# Nanobody mutations at a helix-and-loop site on 8-oxo-dGTP diphosphatase

A proline at the start of a helix sits in the middle of this site on an Actinomycetota 8-oxo-dGTP diphosphatase, flanked by leucines, aromatic residues and a strand that runs into a loop. The binder is a 123-residue nanobody. All structures and changes in binding are computed from modelled interfaces, and none is measured.

Target sequence: MESVVAGVLLRAGREVLLARRSTTHAGFWEFPGGLVEPNELPEQAIIREFHEEFLVDVRVLRKVDFTYALSIERELHFFLLSAEHDPQVTHHSHDQIAWITEQSILPGDVLPADLAALPVIWQALVDVV

Starting nanobody: QVQLQESGGGLVQPGGSLRLSCAASGDLSIINLVGWYRQAPGHQRELVAVKTSAGLIYYTESVKGRFTISRDNARKMVYLQMNSLKPEDTAVYYCNAFLVLLEPGDDGFEQYWGQGTQVTVSS

Here is the predicted structure of the unmutated complex.
Amino acid sequence: MESVVAGVLLRAGREVLLARRSTTHAGFWEFPGGLVEPNELPEQAIIREFHEEFLVDVRVLRKVDFTYALSIERELHFFLLSAEHDPQVTHHSHDQIAWITEQSILPGDVLPADLAALPVIWQALVDVV
Amino acid sequence: QVQLQESGGGLVQPGGSLRLSCAASGDLSIINLVGWYRQAPGHQRELVAVKTSAGLIYYTESVKGRFTISRDNARKMVYLQMNSLKPEDTAVYYCNAFLVLLEPGDDGFEQYWGQGTQVTVSS
């Protein structure tokens, strides 16, 4: 079973970051992330992914109690994140970002894994802030 | 191939109720998520409700407490019960499904849409 991680970057006012993909599944919005590499912890992976994609150093606040089967061999895990600086779009794998709240209309079509996670993510934010 | 067909739209007065139905047909290996979207003239399509196969449910804030999504797997039906309807609920409502392709490697899914059903809440 391979682990894939996604980061829920939190900002004041219970805002979380979505990013629009410009590569596979181009045009869909997601919580950004990637595969956990060999000899890498999941928390290290999500920190690395946000540094690479958004030039931002994030802190892992906690793991969200939700898992999604991406394939027969891959699971997706979600982590709540914070940062002291705003992310920058590098146009490497994502071409837009949006900050959303539970009350927001979504910025576009969201990938099925991230749609499924939303109710649990919103509940998890109650526990942090 | 999955086909989705909505029904149950119509004209209703403010405060009224409607129940939308979505019949699914075709080759259904697994439906991971089912949902309802709506689109009013001049607006982009917005998510109204989604329900996962595990039973998790999301509603857009403007419909919470008024709308209920449900699913009848035996009949291959998805429903949207709409209560306390308001003029701003006027839109074409679309049934949506994601089928997850459980294969080795990359995340695979197919997305299917119905043709839509008009809901009009008279002002």

Numbering is sequential along each chain, and all mutations are in the binder. Initially, the binder's CDR1, CDR2 and framework cover the target helix from Pro112 to Trp122 and nearby residues, while CDR3 reaches from target His25 and Phe28 to the stretch between Leu70 and Arg74.

## 1. D107S/F109L

D107S/F109L comes out far behind the starting design in the prediction. In the original CDR3, Asp107 rests on target Leu70, and Phe109 packs against target His25, Phe28, Leu111 and Pro112. The variant has no reliable pose. Leucine may cover this cluster less well than a flat ring, although the serine could also contribute.

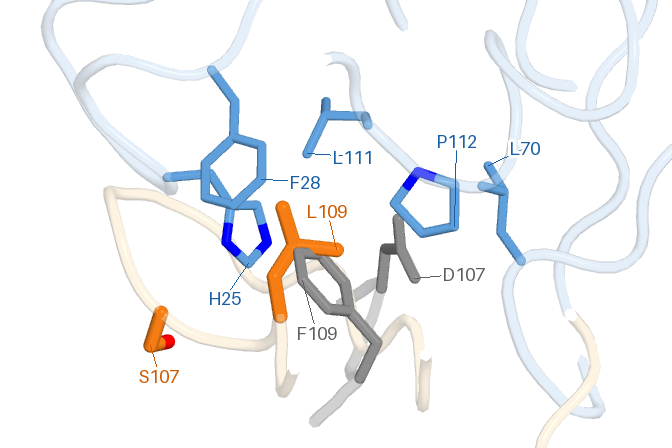
F109L and D107S, with the variant overlaid on the earlier pose, near target His25, Phe28, Leu70, Leu111 and Pro112 (old side chains gray, new orange, target blue). The close-ups each come from a single predicted structure, whose polar contacts are dashed; a bond that most other predictions lack is treated as absent in the text.

## 2. I57R/F98H

With I57R/F98H, the prediction puts the variant far behind the starting design. Binder Ile57 in CDR2 only grazes target Pro119, while Phe98 in CDR3 lies on target Pro112. The model cannot place the variant with confidence. Both mutations bring polar groups toward nonpolar surface, a plausible cost that cannot be assigned to either alone.

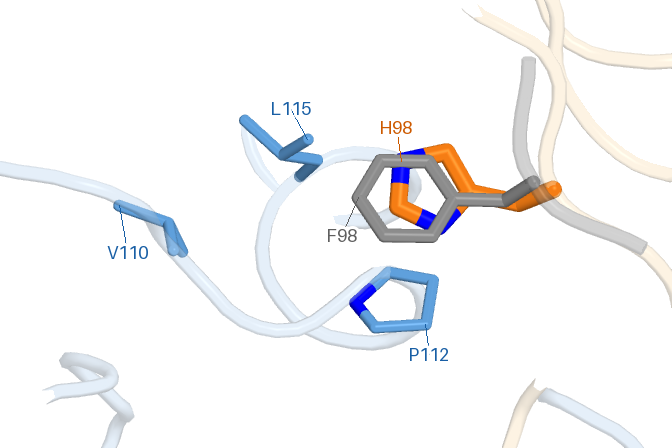
F98H beside target Val110, Pro112 and Leu115.

## 3. D107Y/Q111R

D107Y/Q111R comes out ahead in the prediction and becomes the running best. Binder Asp107 packed only on target Leu70. The tyrosine adds packing on target Leu111 and Pro112, hydrogen-bonds to the Ala113 backbone, and uses its own backbone to bond with His25. A ring with a polar tip appears well suited to this mixed surface.

Binder Gln111 scarcely reached target Phe28, whereas arginine packs on it and forms a salt bridge with target Asp109. Binder Glu103 also gains a backbone-to-backbone hydrogen bond with target Ile72. Either mutation, or both, could account for the gain.

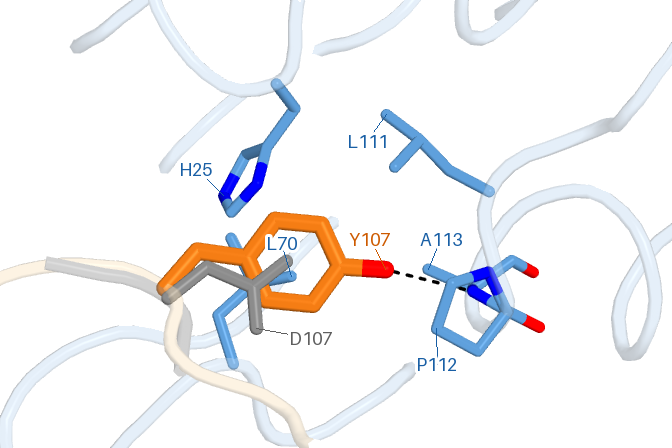
D107Y among target His25, Leu70, Leu111, Pro112 and Ala113.

## 4. L33F/F109V

The L33F/F109V variant falls far behind the running best in the prediction. Binder Leu33 in CDR1 sits on target Pro112 and Leu115, and binder Phe109 also touches that proline. No dependable pose emerges after the change. A ring may crowd position 33, while valine is probably too short to span the cluster at 109.

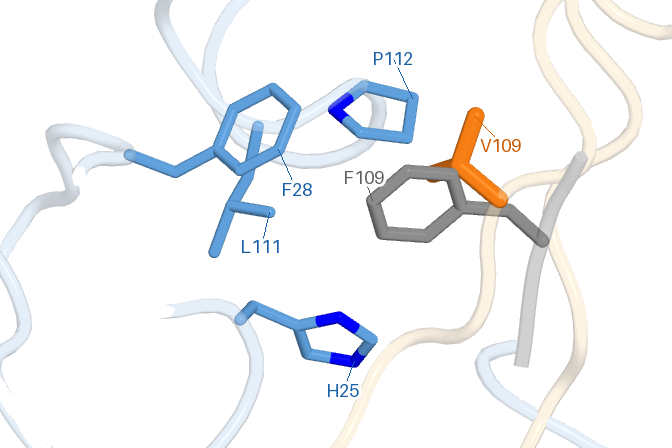
F109V, with the variant overlaid on the earlier pose, near target His25, Phe28, Leu111 and Pro112.

## 5. L33I/Y58Q/D106T

L33I/Y58Q/D106T also comes out far behind in the prediction. In the running best, binder Leu33 contacts target Pro112 and Leu115, Tyr58 in CDR2 contacts target Leu118, and Asp106 in CDR3 pairs with target Arg74. The variant's placement is too uncertain to assign contacts. Isoleucine preserves nonpolar character, so the polar glutamine and the removed charge are likelier causes, though neither is isolated.

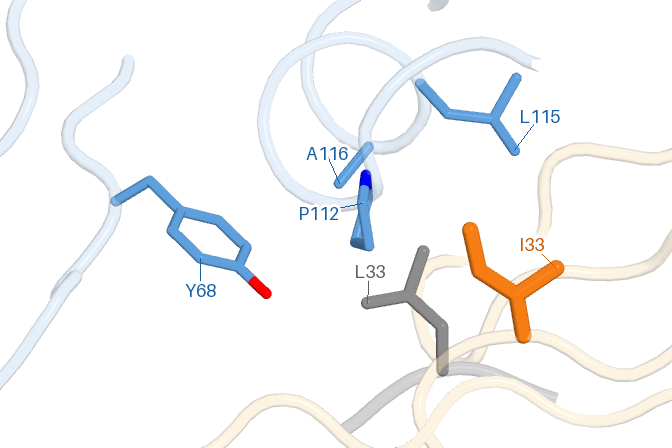
L33I near target Tyr68, Pro112, Leu115 and Ala116.

## 6. L33W/F109N

The prediction leaves L33W/F109N far behind the running best. The mutations replace binder Leu33 and Phe109, which both pack on target Pro112, and the model finds no convincing pose. Tryptophan may be too bulky beside target Leu115, and asparagine offers little nonpolar surface to target Phe28 and Leu111.

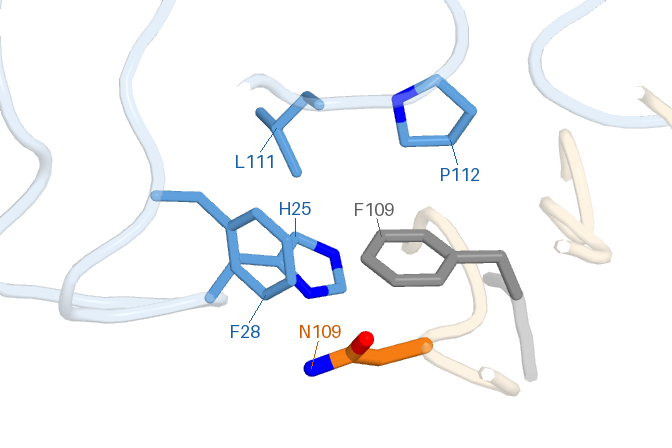
F109N, with the variant overlaid on the earlier pose, near target His25, Phe28, Leu111 and Pro112.

## 7. N32D/Y58M

N32D/Y58M moves ahead in the prediction, and both mutations are carried forward. Binder Asn32 in CDR1 had only slight contact with target Tyr68, whereas aspartate packs against it and forms a hydrogen bond. At binder position 58, tyrosine touched target Leu118, and methionine reaches both Leu118 and Pro119. Binder Val50 also gains contact with target Leu115. A flexible nonpolar chain may settle against the helix more easily than a rigid ring.

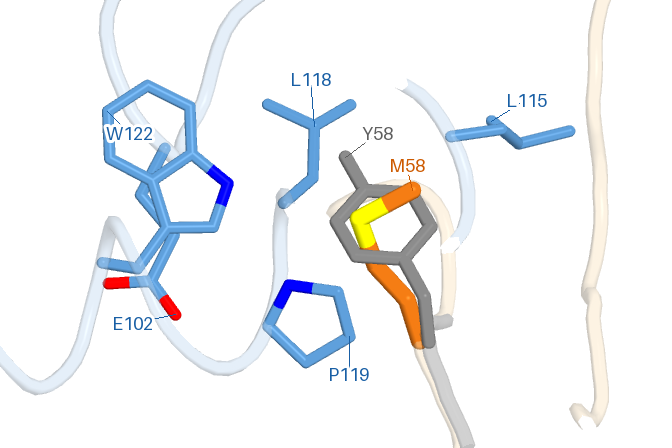
Y58M near target Glu102, Leu115, Leu118, Pro119 and Trp122.

## 8. M58Y/L102F

M58Y/L102F comes out far behind in the prediction. The restored tyrosine keeps methionine's contacts and adds target Trp122. In CDR3, Leu102 packed on target Ser71, and phenylalanine extends to Ala69 and Ile72 as well.

Elsewhere, binder Val50 leaves target Leu115, and target Ile72 loses both its backbone bond with binder Glu103 and its packing with binder Pro104. The larger side chains may gain local contacts by displacing their neighbors.

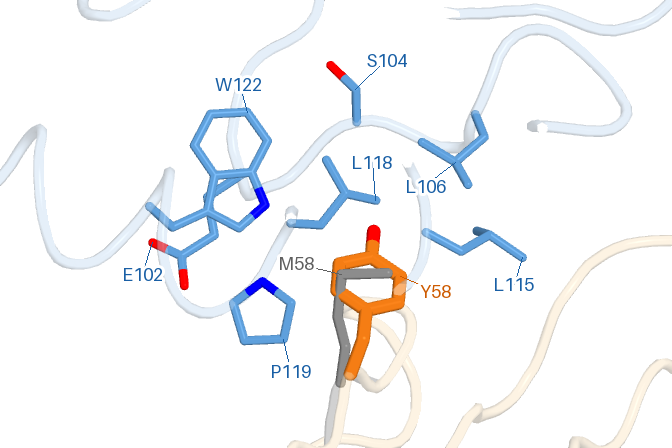
M58Y near target Glu102, Ser104, Leu106, Leu115, Leu118, Pro119 and Trp122.

## 9. L33I/F98I

In the prediction, L33I/F98I comes out ahead, making it the running best. Binder Ile33 retains target Pro112 and Leu115 but gives up leucine's contact with Ala116. Binder Ile98 packs on Pro112, as phenylalanine did. Binder Asp32 loses its hold on target Tyr68, and Leu47 loses contact with target Leu106. The contacts do not explain the gain, but the result shows that isoleucine at 33, also present in trial 5, can be accommodated.

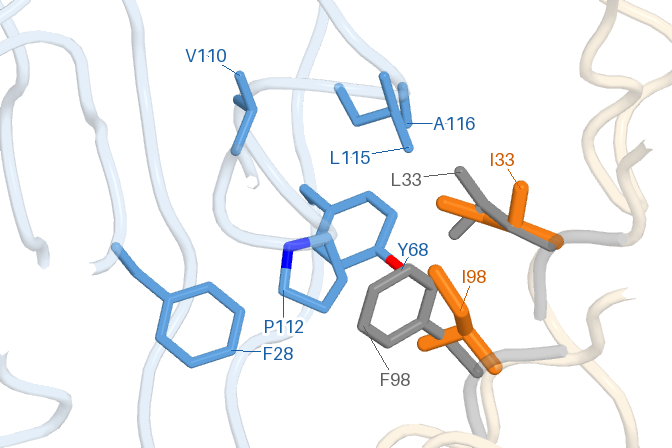
L33I and F98I near target Phe28, Tyr68, Val110, Pro112, Leu115 and Ala116.

## 10. L101I/L102F

L101I/L102F lands far behind the running best in the prediction. Binder Leu101 brushed target Leu70 and Ser71, while isoleucine makes no consistent contact. Phenylalanine at 102 adds target Leu70 to leucine's contacts with Ala69 and Ser71. Binder Ile33 loses target Leu115, and binder Glu103 and Pro104 again lose their contacts with target Ile72. This repeat of trial 8 suggests that a ring at 102 disturbs the adjoining loop.

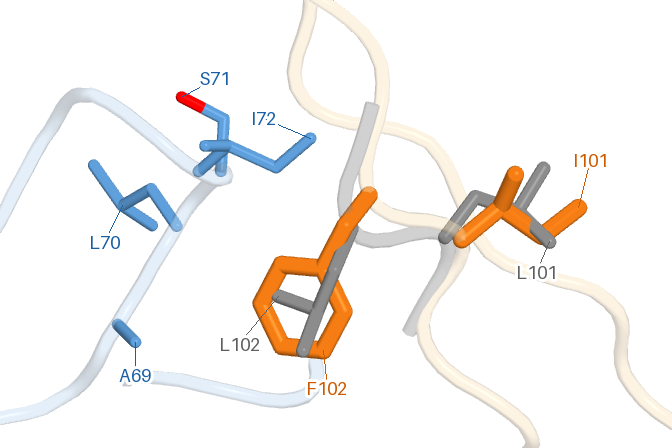
L102F and L101I along target Ala69, Leu70, Ser71 and Ile72.

## 11. L99R/G105K/E110D

The CDR3 mutations L99R/G105K/E110D come out ahead in the prediction, and all are carried forward. Binder positions 99 and 110 make no lasting target contact before or after. Binder Gly105 formed a backbone hydrogen bond to target Glu73. Lysine instead bonds through its backbone to target Ser71 and packs on Glu73 and Arg74, despite sharing the arginine's positive charge.

Binder Pro104 trades its packing on target Ile72 for backbone hydrogen bonds with Ser71 and Glu73. The improvement plausibly comes from this reseated loop, though indirect effects of the other two mutations remain possible.

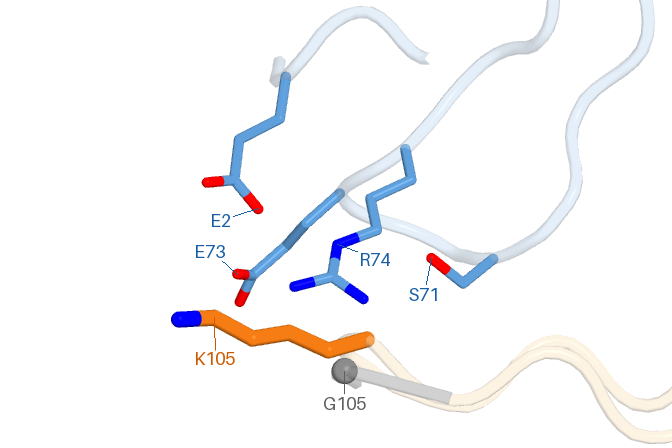
G105K beside target Glu2, Ser71, Glu73 and Arg74.

## 12. K105G/Y107D

The double reversion K105G/Y107D comes out behind in the prediction. Glycine returns to its bond with target Glu73 and gives up lysine's contacts. Aspartate keeps only target Leu70, losing tyrosine's interactions with His25, Leu111 and Ala113. Binder Leu102 and Pro104 gain packing on target Ala69 and Ile72, respectively, but the backbone bonds of binder Glu103 and Pro104 disappear. The added packing apparently does not make up for these losses.

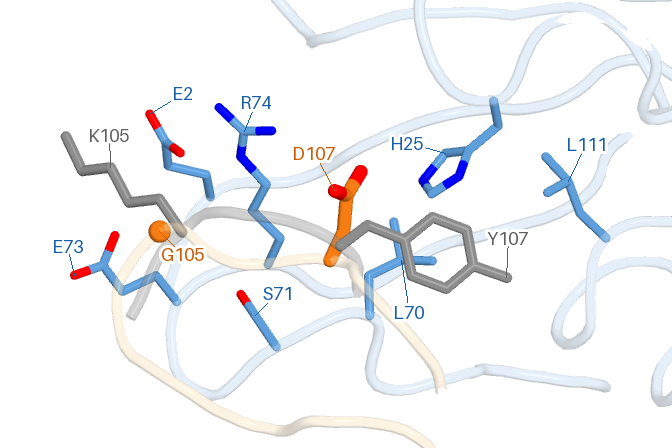
Y107D and K105G near target Glu2, His25, Leu70, Ser71, Glu73, Arg74 and Leu111.

## 13. L56V/D106N/F109W

For L56V/D106N/F109W, the prediction is far behind that of the running best. Binder Leu56 in CDR2 packs on target Phe66 and Val120, Asp106 now only skims target Leu70 and Ser71, and Phe109 retains its original contacts. The variant cannot be positioned reliably. Valine may lack the necessary reach, and tryptophan may be too large.

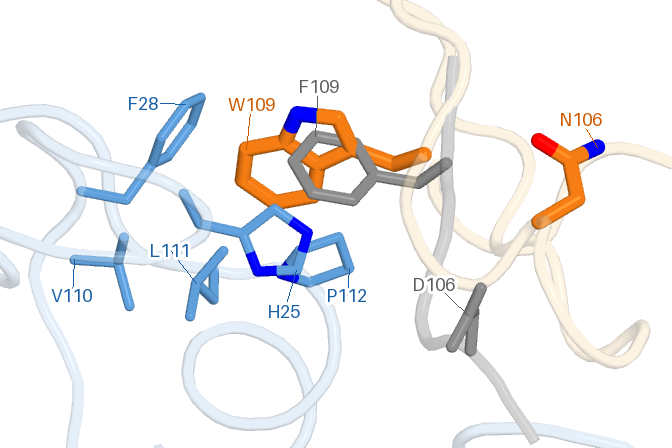
F109W and D106N, with the variant overlaid on the earlier pose, near target His25, Phe28, Val110, Leu111 and Pro112.

## 14. D106N/F109W

D106N/F109W still comes out far behind in the prediction. With Leu56 retained there is a usable pose, suggesting that this leucine helps seat the binder. Asparagine at 106 gains a hydrogen bond to target Thr24. Tryptophan at 109 keeps target His25, Leu111 and Pro112 but loses Phe28, and binder Lys105 loses its contacts with target Ser71 and Arg74. The larger ring may shift CDR3, although the asparagine could do so too.

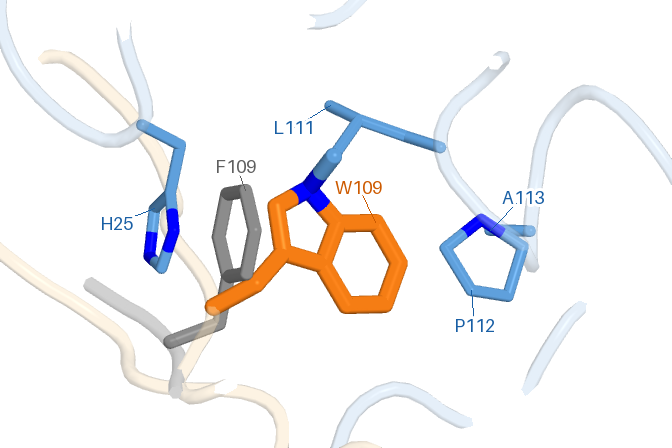
F109W, with the old binder overlaid on the new pose, near target His25, Leu111, Pro112 and Ala113.

## 15. E103Y/K105M

E103Y/K105M comes out about level in the prediction, so the running best stands. Tyrosine preserves glutamate's backbone bond with target Ile72. Methionine preserves lysine's backbone bond to target Ser71 and its packing on Glu73 and Arg74, while removing the like-charge pairing. Backbone position and side-chain reach appear to matter more here than charge.

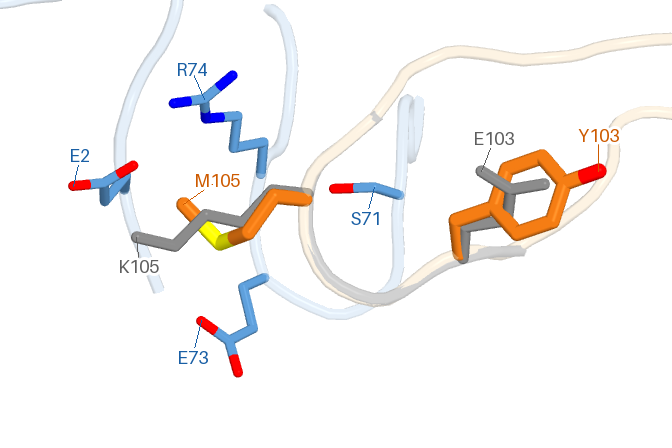
K105M and E103Y beside target Glu2, Ser71, Glu73 and Arg74.

## The final design and what the target favors

The best design overall comes from trial 11 and carries N32D/L33I/Y58M/F98I/L99R/G105K/D107Y/E110D/Q111R. It comes out far ahead of the starting nanobody in the prediction, with a confidently modelled interface.

Final sequence: QVQLQESGGGLVQPGGSLRLSCAASGDLSIIDIVGWYRQAPGHQRELVAVKTSAGLIMYTESVKGRFTISRDNARKMVYLQMNSLKPEDTAVYYCNAIRVLLEPKDYGFDRYWGQGTQVTVSS

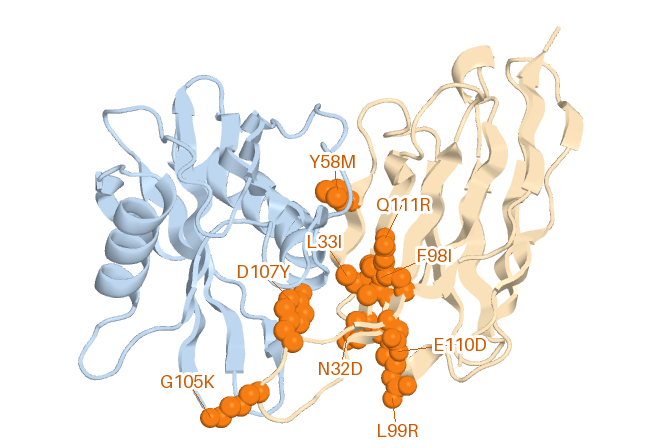
The final complex, with the target pale blue, the binder pale orange and side chains that differ from the start shown as orange spheres.

The predictions favor nonpolar cover around target Pro112, supplied by binder Ile33, Ile98, Val100 and Phe109. Every variant replacing Phe109 falls far behind, though each carries another mutation. Along the target helix, they favor binder Leu56 against Val120 and nearby Phe66, and a flexible nonpolar residue such as Met58 against Leu118 and Pro119.

In CDR3, the favored designs combine Tyr107, for packing and hydrogen bonding, with Arg111 against target Phe28 and Asp109. Binder residues 103 to 105 hold target Ser71 to Glu73 through backbone bonds, and either lysine or methionine serves at 105. A framework salt bridge from binder Lys64 to target Glu102 is present in both the starting and final designs.

The paired and triple mutations suggest avoiding aromatic rings at binder positions 33 and 102, polar residues at 58 and 98, and smaller or larger replacements at 109. Extra side-chain contacts are not favored when they cost the backbone bonds that hold CDR3 against the target.